# Substitutions in a minibinder against Protein UXT

The target is Protein UXT from Hydroidolina, possibly a single domain of it.

Target sequence: MSKNNDLNSKVLQYEDFLNSKLKSDLLEVHKQRDLVYKEMAEYLQLKKTIEIIQQQQKENINSHKQFELRTKIDLGCNFYCQALIPDTSFVYVSVGYGYFVQMTLEEAIIFINKKMKILTEKSDRFVKDSAKIKAHIRLVMEGLREIQNLNVEK

The site combines β-strands and their loops, chiefly target Phe90 to Met103, with two helical stretches, target Glu42 to Ile53 and Glu107 to Arg125. The binder is a 75-residue minibinder with two strands and three helices.

Starting binder: QSWIIIFKLPNGKIVIGPKGALPEDEEAEEVKLNPEQMERFLEALELMESADPEKEEEGKKLLLEVMEEAKAAAQ

The predicted pose of the binder on its target:
């Protein structure tokens, strides 16, 4: 009687810890990791756009044509417009804290590459955190399995 | 929700950033960095994403210092 109550109480403790703490922590870490992945994908798309602008500038110099940028501007709700930009020598990049830094296209590429490295390291930390939580979940699951084996005496 | 490329058409500027960083924000400050300030800015970014809390704080201080220097020079 006392032994069976102790084992049953431990099962309830393990199940509560697993469901209310470990699984919740894992979901939060995966949410944060996925936010980093989304930001990385957006910077990669931005880099490709800047590289297209650089190629168009090179082609205009070779052809003696004045460069004008045509691109889609997302106005929300899948509404886009084409814009003509008469000067693409500089861009203004939001760097946080309310500042926009004037950069050449080459400087913007360097900034994006540095930011991508930083975001990769951040995502790797979340991946490591996820692995630790998954390992903890596995240990709890093995503990539950062992308790269940002790309860089954056939 | 997503990143966009924003072109500030009234003055011909190209603004890059998240959707909420549109140039209509009157509190946004435009700065120009010389090459030395750009190098320090990039160093600050790397420090700010360090796993070491001391280096993260150092990077934040360096970033703000560079921005204030650039803002003062623009006067």
């Amino acid at each position: 009687m006392s032994k069976n109550n102790d084992l049953n109480s431990k099962v309830l403790q393990y199940e509560d810890f697993l469901n209310s703490k470990l699984k919740s922590d894992l979901l939060e870490v995966h949410k944060q990791r996925d936010l980093v992945y989304k930001e990385m994908a957006e910077y990669l798309q931005l880099k490709k756009t800047i590289e297209i602008i650089q190629q168009q500038q090179k082609e205009n110099i070779n052809s003696h044509k004045q460069f004008e940028l045509r691109t889609k501007i997302d106005l929300g709700c899948n509404f886009y417009c084409q814009a003509l930009i008469p000067d693409t020598s500089f861009v203004y990049v939001s760097v946080g804290y309310g500042y926009f830094v004037q950069m050449t296209l080459e400087e913007a590429i360097i900034f994006i590459n540095k930011k991508m490295k930083i975001l990769t390291e951040k995502s790797d930390r979340f991946v490591k955190d996820s692995a630790k939580i998954k390992a903890h979940i596995r240990l709890v699951m093995e503990g539950l399995r062992e308790i269940q084996n002790l309860n089954v005496e056939k | 929700q997503s990143w966009i490329i924003i072109f500030k058409l009234p003055n011909g500027k190209i603004v890059i950033g998240p959707k909420g960083a549109l140039p209509e924000d009157e509190e946004a400050e435009e700065v120009k960095l010389n090459p030395e300030q750009m190098e320090r800015f990039l160093e600050a970014l790397e420090l700010m994403e360090s796993a070491d809390p001391e280096k993260e704080e150092e990077g934040k201080k360096l970033l703000l210092e560079v921005m204030e220097e650039a803002k003062a020079a623009a006067q």

Every structure and binding effect described here is computed, and none is measured. Each step is compared with the working design, the best variant up to that point. Residues belong to the binder unless marked as the target's.

## Along the target's strands

Step 1 changes Phe7 to Tyr in the first strand and Glu30 to Val in the loop after the first helix. Phe7 rests against target Leu69 and Ile85, and Glu30 against target Tyr92. Predicted binding is stronger, and both substitutions enter the working design. The pose shifts, bringing Tyr7 to target Phe100, while Val30 stays on target Tyr92. A nonpolar valine may suit that ring better than a carboxylate does, but the two effects are not separated.

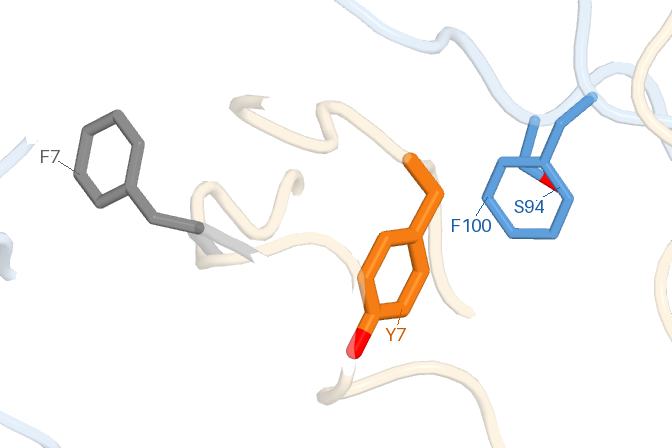
Phe7 to Tyr near target Ser94 and Phe100, with the old binder laid onto the new pose; the old side chain is gray, the new one orange and target residues blue. Dashes in these pictures mark polar contacts in a single prediction; the description keeps to bonds found in a majority of the models.

Step 2 changes Val31 to Ile. This loop valine touches target Tyr99 and Val101, and its backbone hydrogen-bonds to those of target Phe100 and Gln102. Computed binding goes down sharply, so valine stays. Ile31 keeps the backbone bonds and target Tyr99 but loses target Val101, while Lys32 gains contact with target Gln102. With the backbone held in place, there is probably little room for an extra carbon.

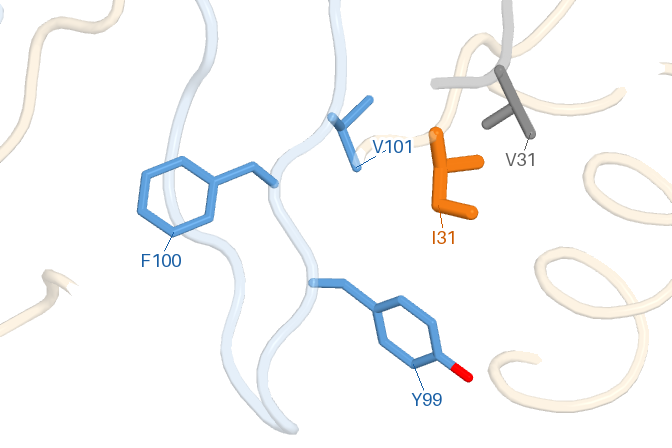
Val31 to Ile beside target Tyr99, Phe100 and Val101.

Step 3 combines Ala21 to Pro with Glu29 to Asn. Ala21, in a loop, has no lasting target contact. Glu29, in the first helix, leans on target Tyr99 and makes backbone hydrogen bonds with target Gly98 and Phe100. Predicted binding is about the same, and neither substitution is kept. Pro21 also lacks a steady partner. Asn29 retains the contacts with target Tyr99 and Phe100 but not the bond to target Gly98.

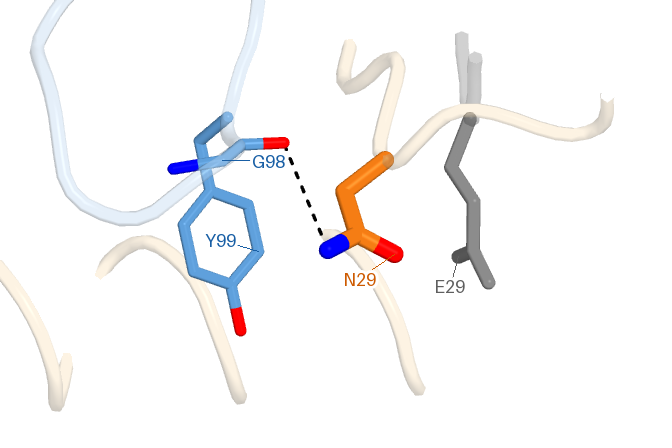
Glu29 to Asn near target Gly98 and Tyr99, with the old binder overlaid on the new pose.

## The third helix and the target's tyrosines

Step 4 changes Lys60 to Arg and Lys71 to Tyr, both in the third helix. Lys60 lies against target Tyr97, and Lys71 grazes target Tyr99. The variant underperforms in silico and is dropped. The new side chains have the same partners, but the pose moves and Glu68 loses its hydrogen bond to target Tyr99. Bulkier residues may seat this helix less well, though neither can be singled out.

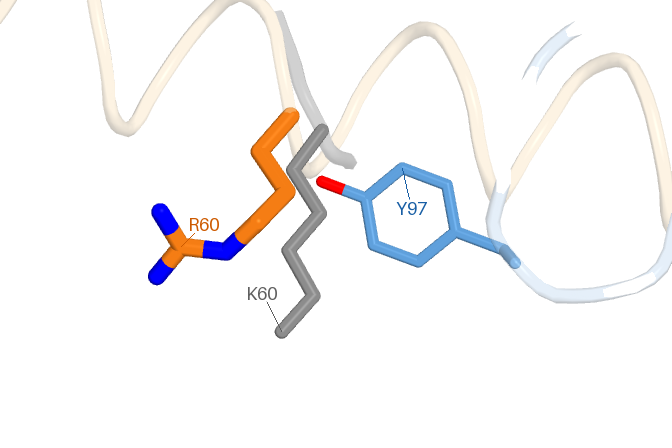
Lys60 to Arg beside target Tyr97.

In step 5, the substitutions are Gln1 to Arg and Glu68 to Met. Gln1 has no stable contact, while Glu68 hydrogen-bonds to target Tyr99 from the third helix. Computed binding holds level, and the working design stands. Arg1 finds no regular partner, and Met68 only brushes the tyrosine. The hydrogen bond therefore looks dispensable, and its loss alone is unlikely to explain step 4.

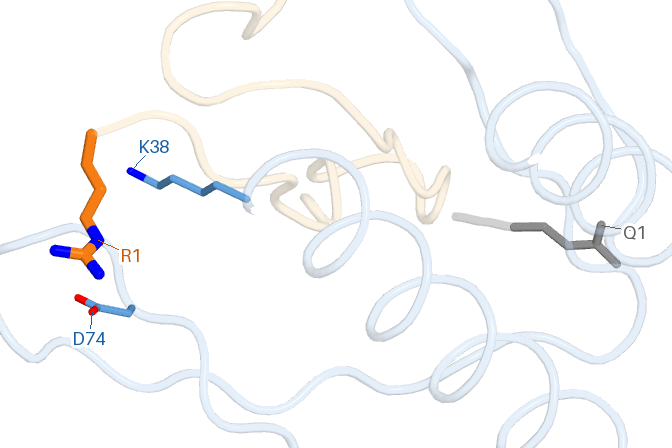
Gln1 to Arg with target Lys38 and Asp74, the old binder superimposed on the new pose.

## The binder's strands and first helix

Step 6 changes Ile14 to Ala in the second strand and Glu26 to Asp in the first helix. Ile14 contacts target Leu46, and Glu26 has no consistent partner. The variant is about equal by the score and is set aside. In a shifted pose, Ala14 gives up the leucine but makes a backbone hydrogen bond with target Tyr92, which may offset the lost packing.

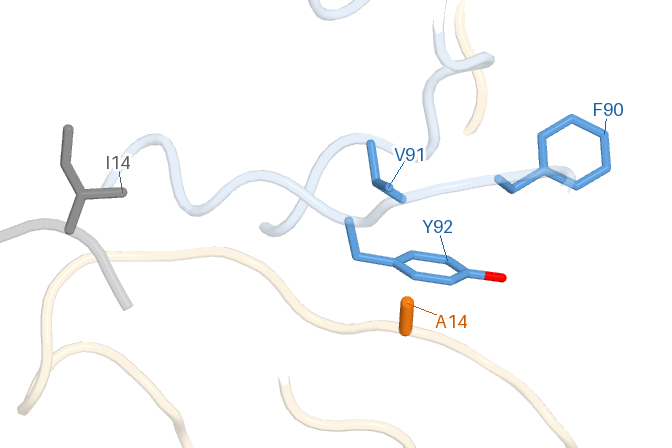
Ile14 to Ala near target Phe90, Val91 and Tyr92, with the old binder overlaid on the new pose.

Step 7 alters neighbours, Ala28 to Phe and Glu29 to Lys. Ala28 touches target Phe100, and Glu29 has the contacts described in step 3. Predicted binding hardly changes, so neither is adopted. The pose moves, yet both positions keep their partners. Tolerance of a charge reversal suggests that position 29 works mainly through its backbone.

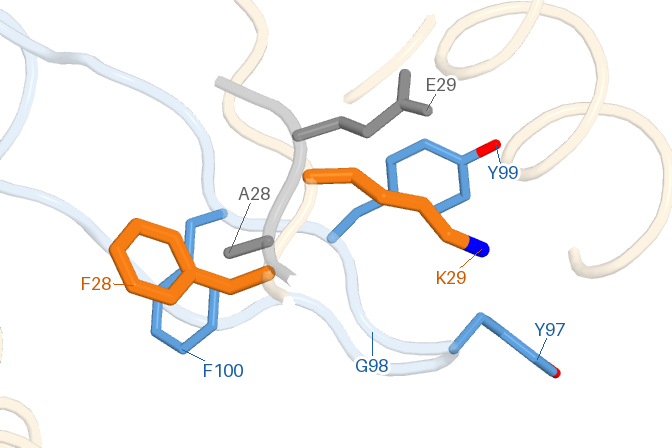
Ala28 to Phe and Glu29 to Lys beside target Tyr97, Gly98, Tyr99 and Phe100.

Step 8 changes Tyr7 to Phe and Glu29 to Asn. Tyr7 lies on target Phe100, and Glu29 runs along target Gly98 to Phe100. This variant outperforms the working design in silico and replaces it. The binder resettles with Phe7 against target Leu46. Asn29 hydrogen-bonds to the backbone of target Gly98 and keeps its other partners. Ile14 reaches target Val93, and Val15 and Gly17 form backbone hydrogen bonds with target Tyr92 and Phe90, respectively.

That added strand pairing is a plausible source of the gain. Asn29 brings no benefit in step 3, and step 1 improves while removing Phe7, so the value of each probably depends on the surrounding sequence and pose.

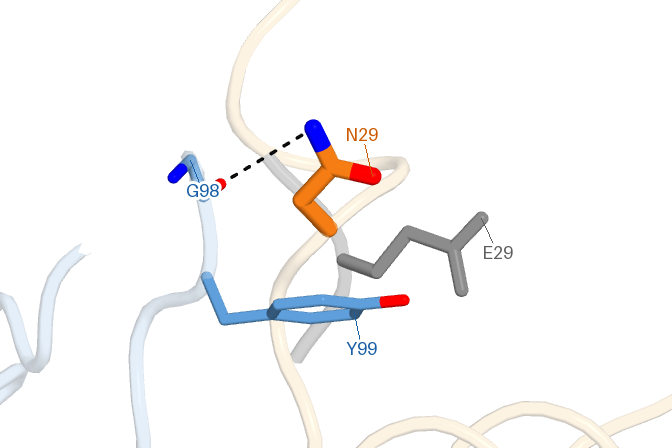
Glu29 to Asn beside target Gly98 and Tyr99.

## The second helix and its flanking loops

Step 9 changes Leu33 to Gly, in the loop where the leucine covers target Val101. The variant is predicted to bind far worse and is discarded. Gly33 makes no lasting contact. Removing the side chain probably leaves a hydrophobic gap, and glycine may also loosen the loop.

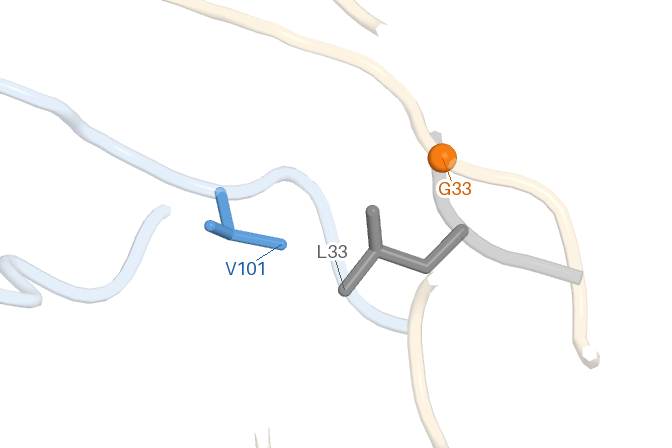
Leu33 to Gly opposite target Val101.

Step 10 pairs Glu26 to Met with Met38 to Tyr. Glu26 now touches target Phe100, and Met38, in the second helix, meets target Met103 and Glu107. Predicted binding is much weaker, and both are rejected. Met26 keeps its partner, but Tyr38 loses target Met103. The pose shifts, breaking the backbone bond between Val15 and target Tyr92. A rigid ring may fit poorly where flexible methionine sits, although Met26 could share the blame.

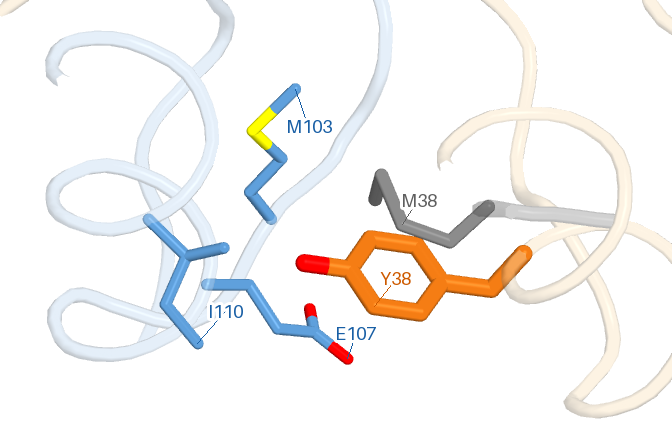
Met38 to Tyr near target Met103, Glu107 and Ile110.

Step 11 changes Ala51 to Gly in the loop after the second helix, where alanine has no regular target contact. Computed binding goes up, and Gly51 is carried forward. The glycine only skims target Arg125. Elsewhere, Leu9 gains target Tyr43 and Ile16 loses target Val91. These contacts do not clearly explain the gain; glycine may allow a more favorable loop conformation.

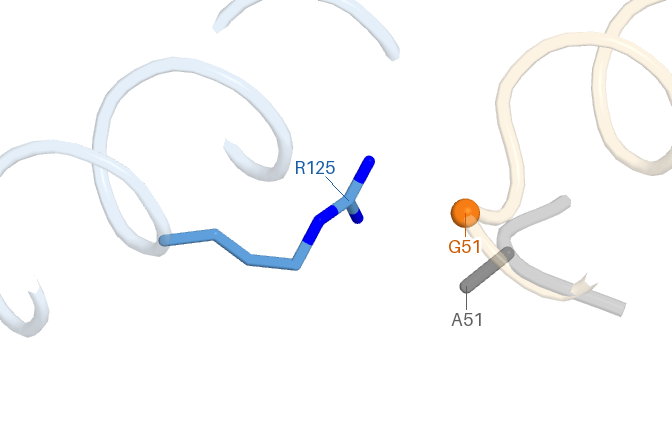
Ala51 to Gly near target Arg125.

## Around the rim of the site

Step 12 changes Leu64 to Lys, where the third helix meets target Tyr97. The two versions perform alike in silico, and leucine remains. Lys64 still lies against the ring, presumably using its hydrocarbon stem. The salt bridge from Glu49 to target Lys115 and the hydrogen bond from Glu68 to target Tyr99 disappear without evident cost.

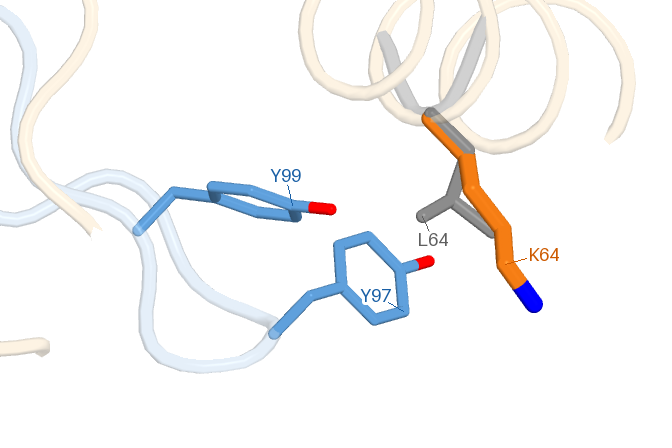
Leu64 to Lys beside target Tyr97 and Tyr99.

Step 13 changes Asn11 to Ser in the turn between the strands, where asparagine lightly contacts target Ser94. Predicted binding is essentially unchanged, and the substitution is not kept. Ser11 hydrogen-bonds to target Tyr43, which may do little more than replace a bond to water.

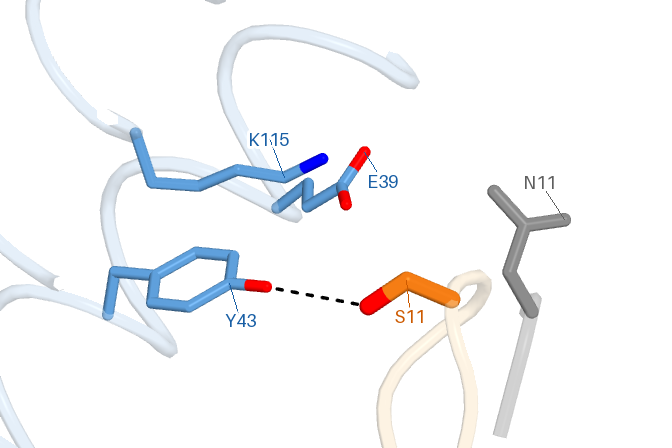
Asn11 to Ser with target Glu39, Tyr43 and Lys115.

Step 14 combines Lys13 to Asn and Pro18 to Trp, at either end of the second strand. Lys13 pairs its backbone with target Ser94 and touches target Phe100, while the backbone of Pro18 hydrogen-bonds to target Tyr92. The variant is far inferior by the score and is dropped. Asn13 has only a faint contact with target Ser94, and Trp18 rests on target Ile85. Gly17 also loses its backbone bond to target Phe90. The strand pairing seems to fray at both ends, and either substitution could be responsible.

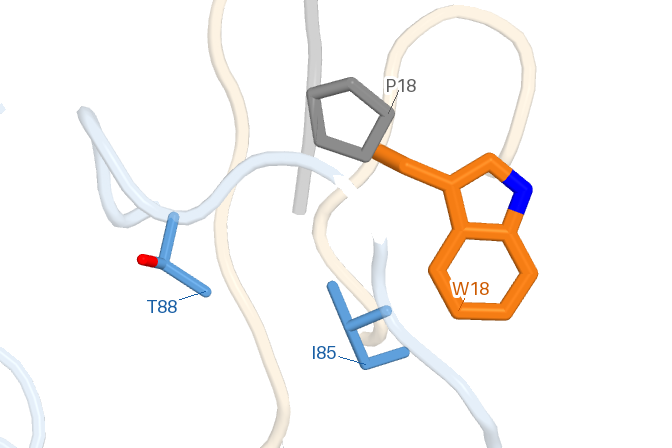
Pro18 to Trp near target Ile85 and Thr88.

Step 15 changes Trp3 to Phe and Leu64 to Lys. Trp3, in the N-terminal loop, spans target Ile53 and Ala83, and Leu64 sits on target Tyr97. Computed binding goes down, leaving the working design in place. Phe3 contacts target Gln82 instead, and Lys64 keeps the tyrosine. Since Lys64 alone is neutral in step 12, the loss probably comes from position 3, where a smaller ring covers less nonpolar surface.

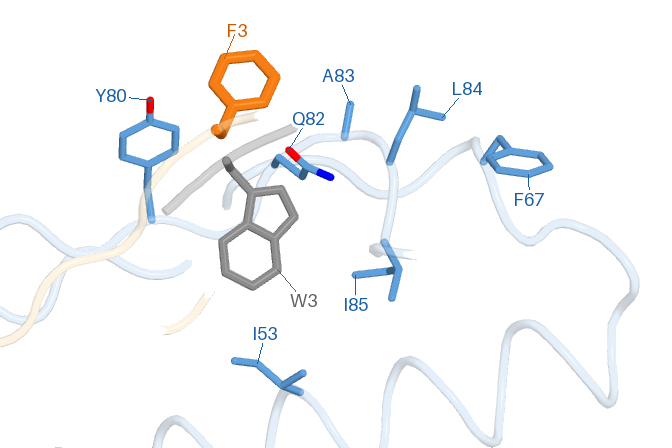
Trp3 to Phe among target residues including Ile53, Gln82 and Ala83.

Step 16 changes Gly12 to Glu at the start of the second strand, where glycine just reaches target Ser94. The result is a near tie by the score, and glycine stays. Glu12 forms a salt bridge with target Lys115 and a hydrogen bond with target Tyr43. It also approaches the like charge of target Glu39, and Glu49 loses its own bridge to that lysine, so gains and costs plausibly cancel.

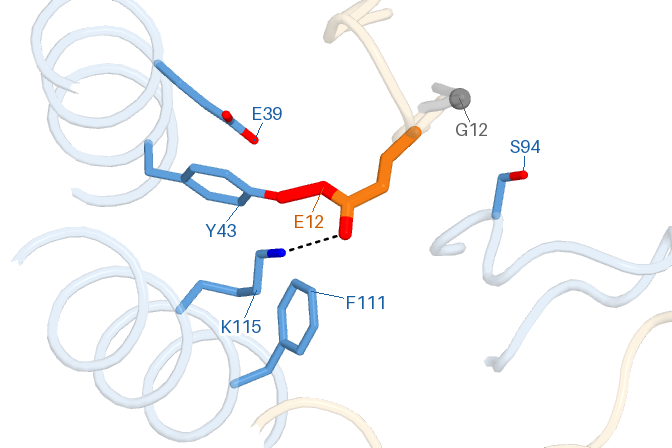
Gly12 to Glu with target Glu39, Tyr43, Ser94, Phe111 and Lys115.

Step 17 changes Lys8 to His in the first strand, where lysine grazes target Glu42. The variant is predicted to bind about as well and is not adopted. His8 makes only glancing contact with target Glu42 and Leu75, which suggests a peripheral position.

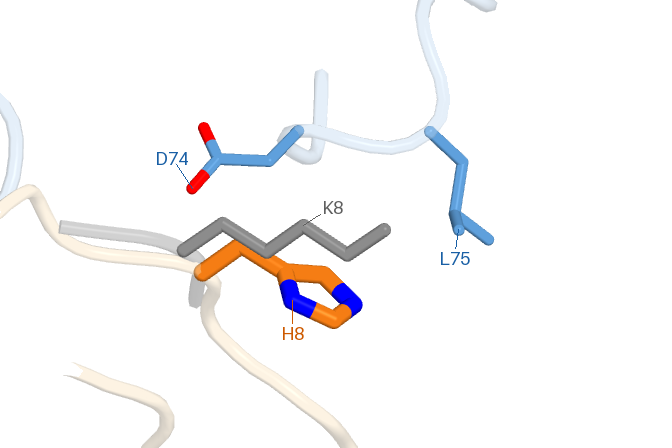
Lys8 to His near target Asp74 and Leu75.

## Leucines facing target Val101 and Tyr97

Step 18 changes Leu33 to Phe and Leu63 to Ile. Leu33 covers target Val101, and Leu63, in the third helix, meets target Tyr97. Predicted binding is weaker, so both leucines stay. The replacements keep those partners, but the pose shifts. The second helix gains contacts with target Ile110, Lys114 and Ile118, while Lys13 loses its backbone bond to target Ser94 and the first strand loses contacts with target Glu42 and Gln45. The altered shapes may tilt the binder away from its strand pairing; their separate roles are unresolved.

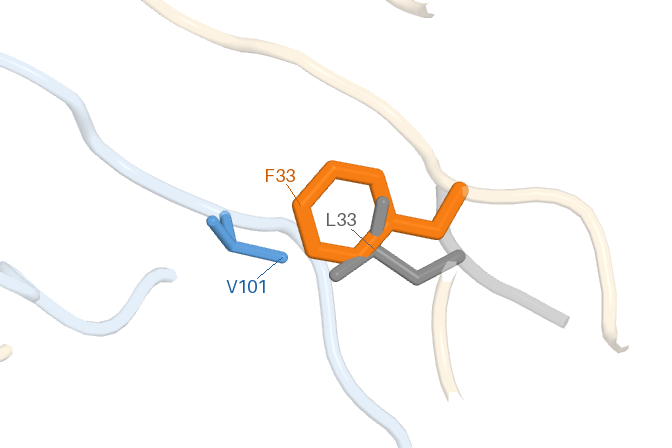
Leu33 to Phe opposite target Val101.

## The whole interface

The best design is the one from step 11, which is predicted to bind far better than the start. Its net substitutions are Glu29 to Asn, Glu30 to Val and Ala51 to Gly, with position 7 back at Phe.

Final binder: QSWIIIFKLPNGKIVIGPKGALPEDEEANVVKLNPEQMERFLEALELMESGDPEKEEEGKKLLLEVMEEAKAAAQ

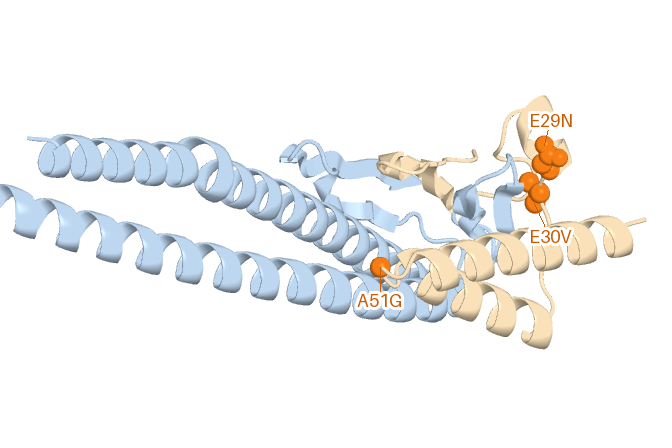
The final complex, with the target pale blue, the binder pale orange and the side chains that differ from the start as orange spheres.

The predictions favor a binder that pairs its backbone with the target's strands in two places: residues 13 to 17 along target Phe90 to Ser94, and residues 29 to 31 along target Phe100 to Gln102. Closely fitted aliphatic side chains support this, most clearly Val31 and Leu33 over target Val101. A large aromatic appears preferred at position 3, against target Ile53 and Ala83, and glycine is favored over alanine at 51. Phe7, Asn29, Val30 and a flexible Met38 also belong to the favored arrangement, though their evidence comes from paired substitutions.

In the model, nonpolar Phe41, Leu42 and Leu45 surround target Phe111, Leu63 meets target Tyr97, and Met67 covers target Val95, Tyr99 and Val101. Acidic Glu46 and Glu49 face target Lys114, Lys115 and Lys122. None of these is varied alone.

The predictions argue against enlarging Val31, stripping the side chain from position 33, or making substitutions that disturb the strand pairing. Positions 8, 11, 12 and 64 tolerate the replacements tried, but added polar contacts at the rim bring no computed advantage.